# Mutating an antibody Fv against a DUF465 domain-containing protein

The target is a DUF465 domain-containing protein: MPASHDLYQDLNCSKEAVQQRRQQDPELDRLLDEYMDLDNQVLAAESISAGNVEDDDLRKLKEQRLSIKDKITRQLASNP

The starting Fv, numbered sequentially along each chain: VH: EVQLVQSGAEVKKPGESLKISCKGSGYSKSFQVIGWVRQMPGKGLEWMGMILPYFDYPYYSEKFKVQVTISADKSISTAYLQWSSLKASDTAMYYCARVEYYSKEHELYWGQGTLVTVSS VL: DIVMTQTPLSLSVTPGQPASISCRSSQSLLDNGHNNLLHWYLQKPGQSPQLLIYEASNRASGVPDRFSGSGSGTDFTLKISRVEAEDVGVYYCMQTLQGPWTFGQGTKVEIK

All structures and changes in binding described here are computational predictions, and none has been checked by experiment.

## CDR-H1, CDR-H3 and the VL loops

Trial 1: What does VH F31->R/Q32->K/V33->Y do to the starting design?

Result: Predicted affinity falls. Neither the starting design nor this more positively charged CDR-H1 variant can be placed reliably on the target, so contacts offer no explanation. The starting design stays.

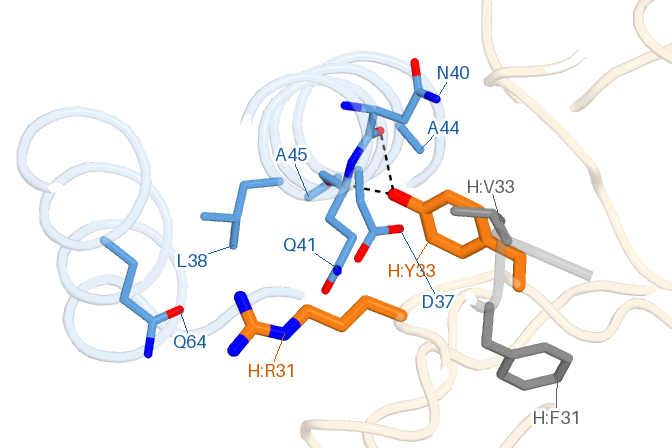
VH V33->Y/F31->R near target D37, N40 and Q41, with old side chains in gray, new ones in orange and target residues in blue. Each close-up shows one of several predicted models, with close polar atoms joined by dashes; some don't hold up in repeat predictions, and the text doesn't count them.

Trial 2: How does the design respond to VH K104->P with VL N58->K/Q98->T?

Result: Predicted affinity is about the same. The binding position remains uncertain after these changes to CDR-H3, CDR-L2 and CDR-L3, and none is kept.

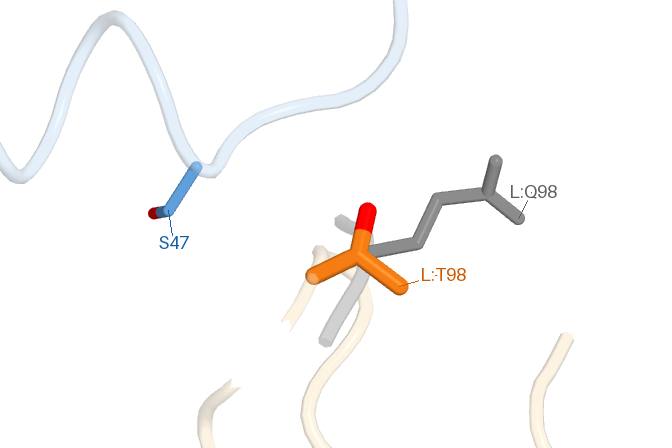
VL Q98->T beside target S47.

Trial 3: What follows from VH E100->L/H106->K in CDR-H3?

Result: The predicted effect is positive, making this the best design so far. The Fv now takes a defined position, where VH L100 grazes target N40 and VH K106 has no lasting partner. Such sparse contact explains little. Losing an acid and gaining a lysine may suit a surface bearing target D37 and D39, but neither mutation can be credited separately.

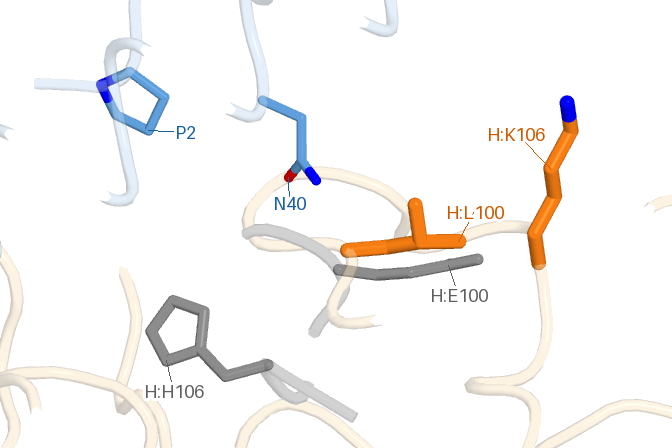
VH E100->L/H106->K with target P2 and N40.

Trial 4: What happens with VH F31->L alone in CDR-H1?

Result: Predicted affinity rises, and the mutation is kept. The phenylalanine only brushes target D37, and the leucine makes no stable contact, but its neighbors become engaged. VH S28 and S30 gain hydrogen bonds to target D33, and VH Q32 settles against target D37, while VH Y57 loses its hydrogen bond to target D57. The smaller side chain may let the loop sit better against the helix.

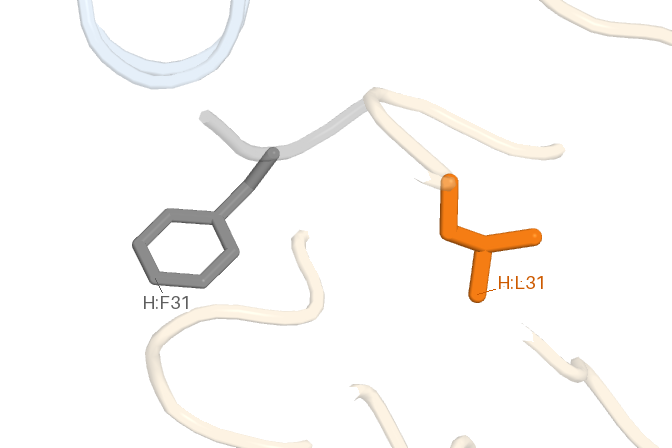
VH F31->L, with the old binder overlaid on the new pose.

## The loops around target D37, N40 and Q41

Trial 5: How does VH M50->W/Y54->F/F55->R/Y101->V fare?

Result: Predicted affinity falls sharply, and the set is dropped. In the best design so far, VH M50 lies against target I48, and VH F55 against target D57 and L61. VH Y54 contacts target L38, L61 and Q64, with hydrogen bonds to target Q41 and Q64, while VH Y101 covers target L43, A44 and S47. The mutant has no reliable placement. Disturbing so much largely nonpolar packing is a plausible cause, though no one mutation can be blamed.

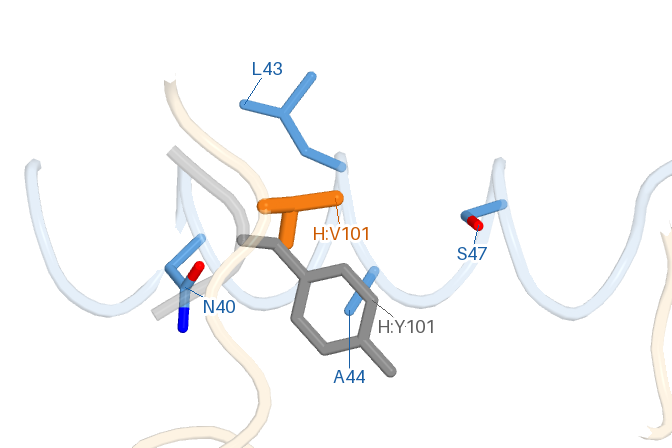
VH Y101->V with target N40, L43, A44 and S47.

Trial 6: What comes of pairing VH Q32->K with VL Q98->Y?

Result: The pair is predicted to weaken binding greatly and is discarded. VH Q32 rests on target D37 and hydrogen-bonds to target N40, whereas VL Q98 has no persistent contact. With both replaced, the complex becomes uncertain. The lysine is the likelier cause, which suggests that a nearby acid does not guarantee a good site for a positive charge.

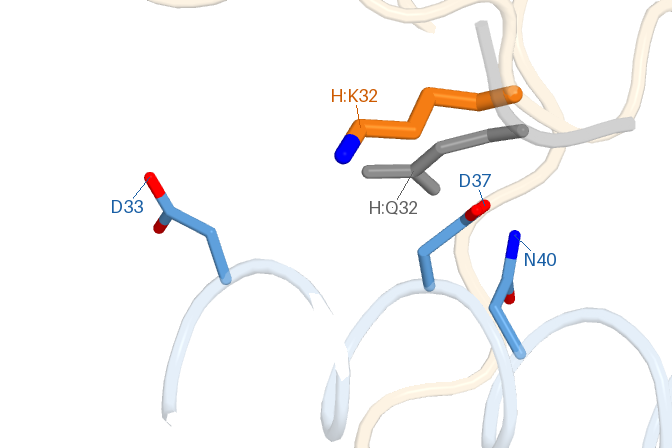
VH Q32->K with target D33, D37 and N40.

Trial 7: What is the effect of VH L100->D/K104->P?

Result: The predicted effect is negative, so neither is kept. Aspartate skims target N40 just as leucine does, and VH position 104 has no regular partner in either form. VH Y102 gains contact with target D39, but VH S28 and S30 lose their hydrogen bonds to target D33, and VH V33 comes off target N40. Returning an acid to VH position 100 may be unfavorable near this acidic helix.

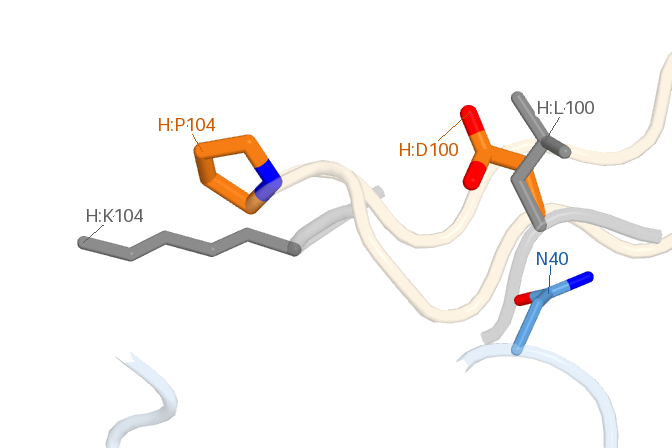
VH L100->D/K104->P with target N40.

Trial 8: Where does VH S30->N/Q32->E/V99->I lead?

Result: Predicted affinity falls, and the best design so far is unchanged. VH E32 lacks the glutamine's hydrogen bond to target N40 and puts a negative charge close to target D37, probably causing repulsion. VH N30 still touches target D37, but VH positions 28 and 30 both lose their hydrogen bonds to target D33. VH I99 preserves the valine's backbone hydrogen bond to target N40.

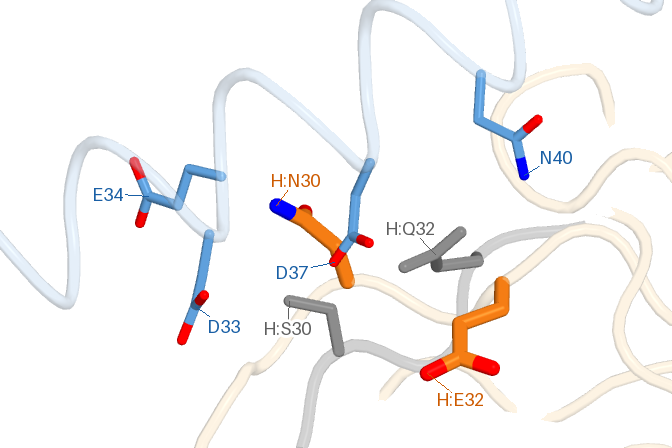
VH Q32->E/S30->N with target D33, E34, D37 and N40.

Trial 9: What does VH Y101->S do by itself?

Result: It is predicted to weaken binding and is not kept. The tyrosine makes a backbone hydrogen bond to target N40 and lies across target L43, A44 and S47, and serine holds none of these contacts. The Fv shifts, gaining contacts from VH M50 to target A44 and from VL G99 to target S47, but losing the CDR-H1 hydrogen bonds to target D33. The ring appears to help seat CDR-H3 on the helix.

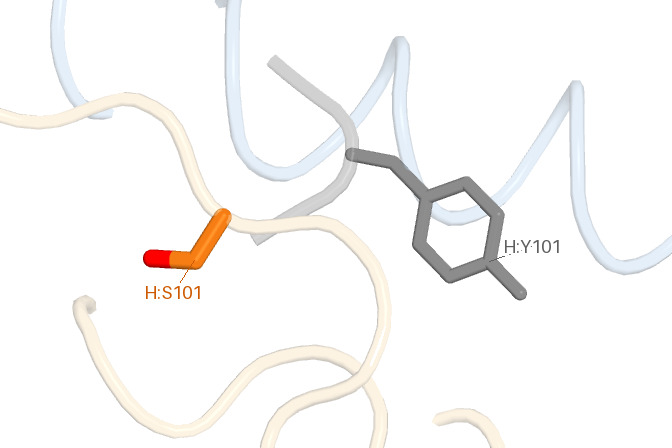
VH Y101->S, with the old binder overlaid on the new pose.

Trial 10: How about VH L52->Q/Y54->W with VL L97->M?

Result: The predicted effect is strongly negative, and all three are dropped. Beforehand, VH L52 covers target A44 and A45, VH Y54 fits against target L38, L61 and Q64, and VL L97 has no lasting contact. Afterward, no dependable binding position emerges. A polar amide may suit the two alanines poorly, or tryptophan may be too bulky for the tyrosine's place.

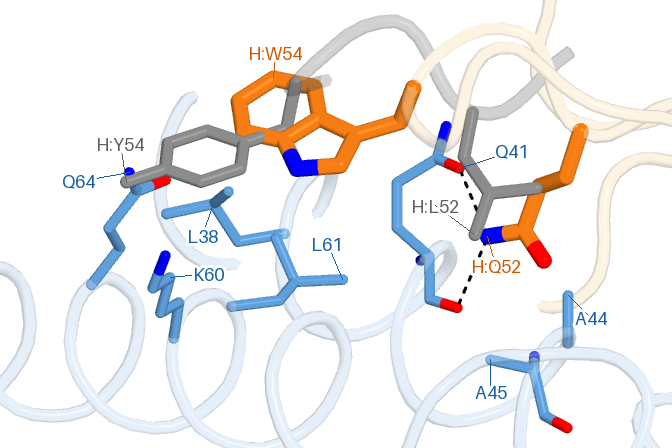
VH Y54->W/L52->Q with target L38, Q41, A44, A45, L61 and Q64.

Trial 11: What changes with VH S28->T/Y101->F/E107->I?

Result: Predicted affinity rises, and all three enter the best design so far. VH F101 retains the tyrosine's contacts and also reaches target I48, so the hydroxyl seems dispensable. VH T28 only grazes target D33, where serine forms a hydrogen bond, but VH S30 adds a backbone hydrogen bond to that residue. VH position 107 makes no stable contact before or after, although removing another acid may help. The three contributions cannot be separated.

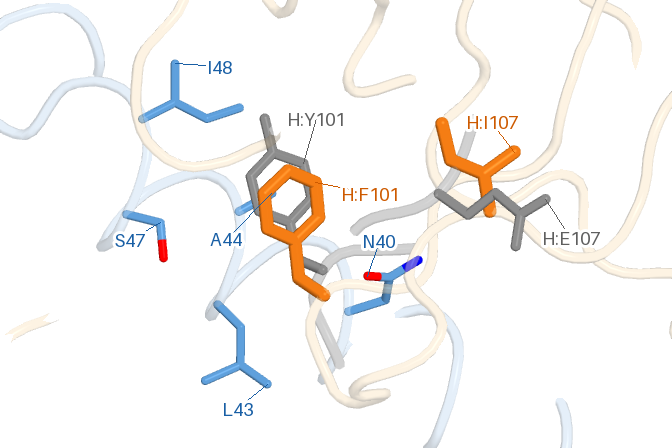
VH Y101->F/E107->I with target N40, L43, A44, S47 and I48.

Trial 12: What does the single CDR-H2 mutation VH P53->V bring?

Result: Predicted affinity falls, so proline stays. Both residues make only glancing contact with target Q41. The visible loss lies in CDR-H1, where VH S30 gives up its hydrogen bonds to target D33 and its packing against target D37. The cost is probably indirect, perhaps passed between neighboring loops in this design.

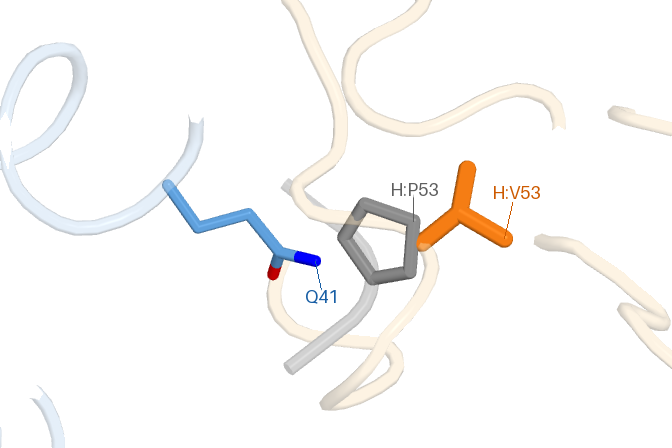
VH P53->V beside target Q41.

Trial 13: What happens when VH L100->D is made alone?

Result: It is predicted to weaken binding greatly, and leucine stays. The marginal contact with target N40 is unchanged. VH P53 and Y102 gain packing on target Q41 and L43 respectively, but hydrogen bonds vanish from VH S30 to target D33 and from VH Q32 to target D37. Isolating the aspartate supports the idea that negative charge is costly here, since repulsion can act without direct contact.

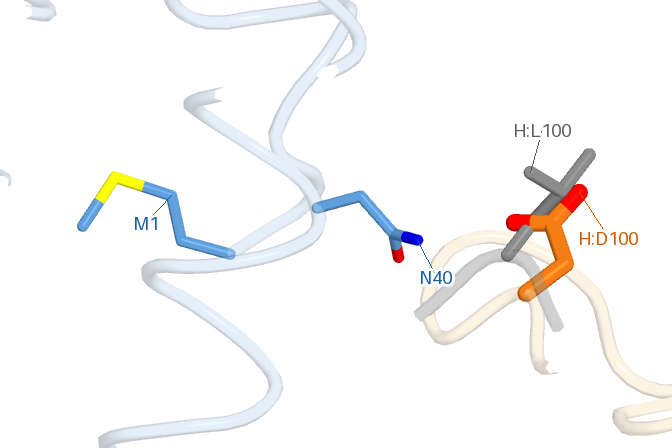
VH L100->D with target M1 and N40.

## CDR-H2 near target I48 and the other VH loops

Trial 14: How does VH K29->F/Q32->A/P53->V/Y57->F turn out?

Result: The predicted effect is positive, and all four are carried forward. VH F57 lies against target I48, N52 and V53, a more hydrophobic patch than the tyrosine's sole partner, target N52. VH A32 trades the glutamine's contacts with target D37 and N40 for a backbone hydrogen bond to target Q41. VH F29 loses the lysine's faint touch on target D33, and VH V53 still only skims target Q41.

The Fv also shifts: VH S30 releases target D33 and D37, while VH T28 and L31 engage target D37. VH P53->V, unfavorable alone, may be tolerated in this arrangement or simply outweighed by the other mutations.

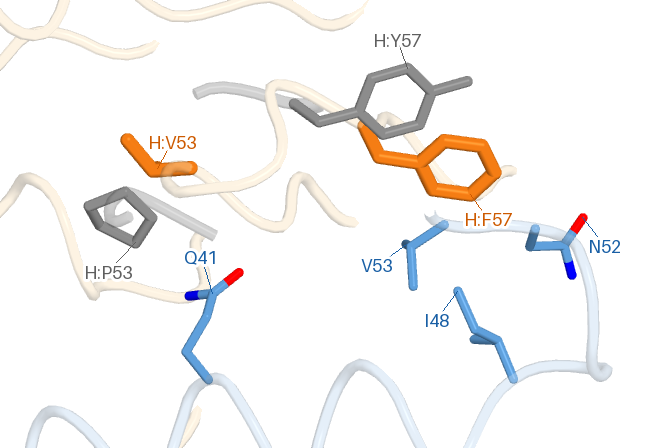
VH Y57->F/P53->V with target Q41, I48, N52 and V53.

Trial 15: What follows from VH Y59->W/V99->T/L100->I/F101->Y?

Result: Predicted affinity falls, and the set is dropped. VH W59 keeps the contact with target I48 and adds target N52, the three CDR-H3 positions retain their partners, and VH V33 gains target A44. The contacts do not explain the decline.

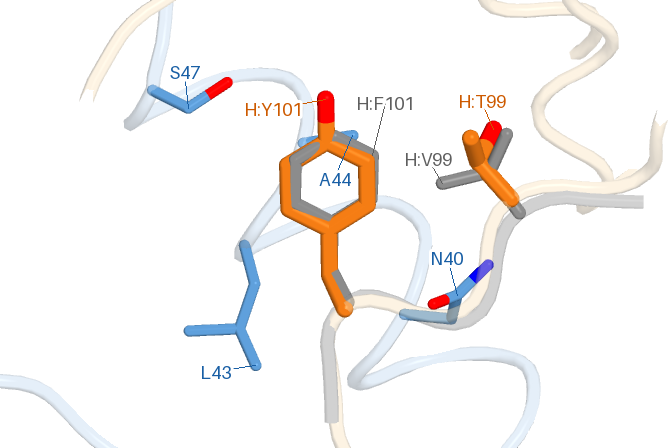
VH F101->Y/V99->T with target N40, L43, A44 and S47.

Trial 16: What is the effect of VH L31->V/V53->K/F57->L/Y102->R?

Result: Predicted affinity falls steeply, and none is kept. The Fv shifts, and VH V31 loses the leucine's contacts with target D37, L38 and Q41. VH L57 merely brushes target V53 and D57, while VH K53 stays at the edge of target Q41. VH R102 leaves the tyrosine's partners, target M36 and N40, for target A3, S4 and L43. It forms a salt bridge with target D39 but also nears the positive target R65. VH T28 loses target D37 as well. Together, the losses and the like-charge approach probably outweigh the salt bridge.

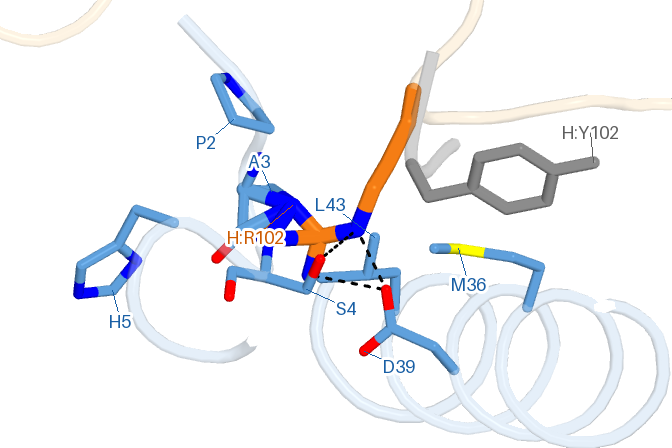
VH Y102->R with target A3, S4, M36, D39 and L43.

## The whole interface

The best design overall comes from trial 14, with predicted affinity far above that of the start: VH: EVQLVQSGAEVKKPGESLKISCKGSGYTFSLAVIGWVRQMPGKGLEWMGMILVYFDFPYYSEKFKVQVTISADKSISTAYLQWSSLKASDTAMYYCARVLFYSKEKILYWGQGTLVTVSS VL: DIVMTQTPLSLSVTPGQPASISCRSSQSLLDNGHNNLLHWYLQKPGQSPQLLIYEASNRASGVPDRFSGSGSGTDFTLKISRVEAEDVGVYYCMQTLQGPWTFGQGTKVEIK

It carries VH S28->T/K29->F/F31->L/Q32->A/P53->V/Y57->F/E100->L/Y101->F/H106->K/E107->I, with VL unchanged.

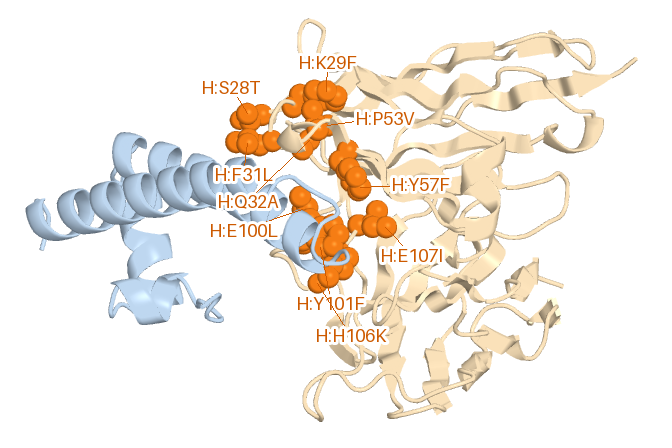
The final complex, with the target in pale blue, the binder in pale orange and side chains that differ from the start as orange spheres.

The predictions favor an interface carried by VH, with aromatic and aliphatic side chains in CDR-H2. VH L52 covers target A44 and A45, VH Y54 and F55 share target Q41 and L61, and VH F57 and Y59 meet target I48. In CDR-H3 they favor an aromatic ring at VH position 101 over target L43, A44 and S47, with VH Y102 against target M36 and N40.

The favored polar contacts center on three target residues. Target D37 takes a salt bridge from VH R98 and a hydrogen bond from VH T28. Target N40 takes backbone hydrogen bonds from VH V99 and F101, and target Q41 takes them from VH L31 and the small VH A32.

The predictions argue most directly against aspartate at VH position 100 and serine at VH position 101, and they prefer leucine to phenylalanine at VH position 31. Less certainly, because those mutations come in groups, they disfavor either charge at VH position 32 and polar or charged replacements for VH L52 and F55.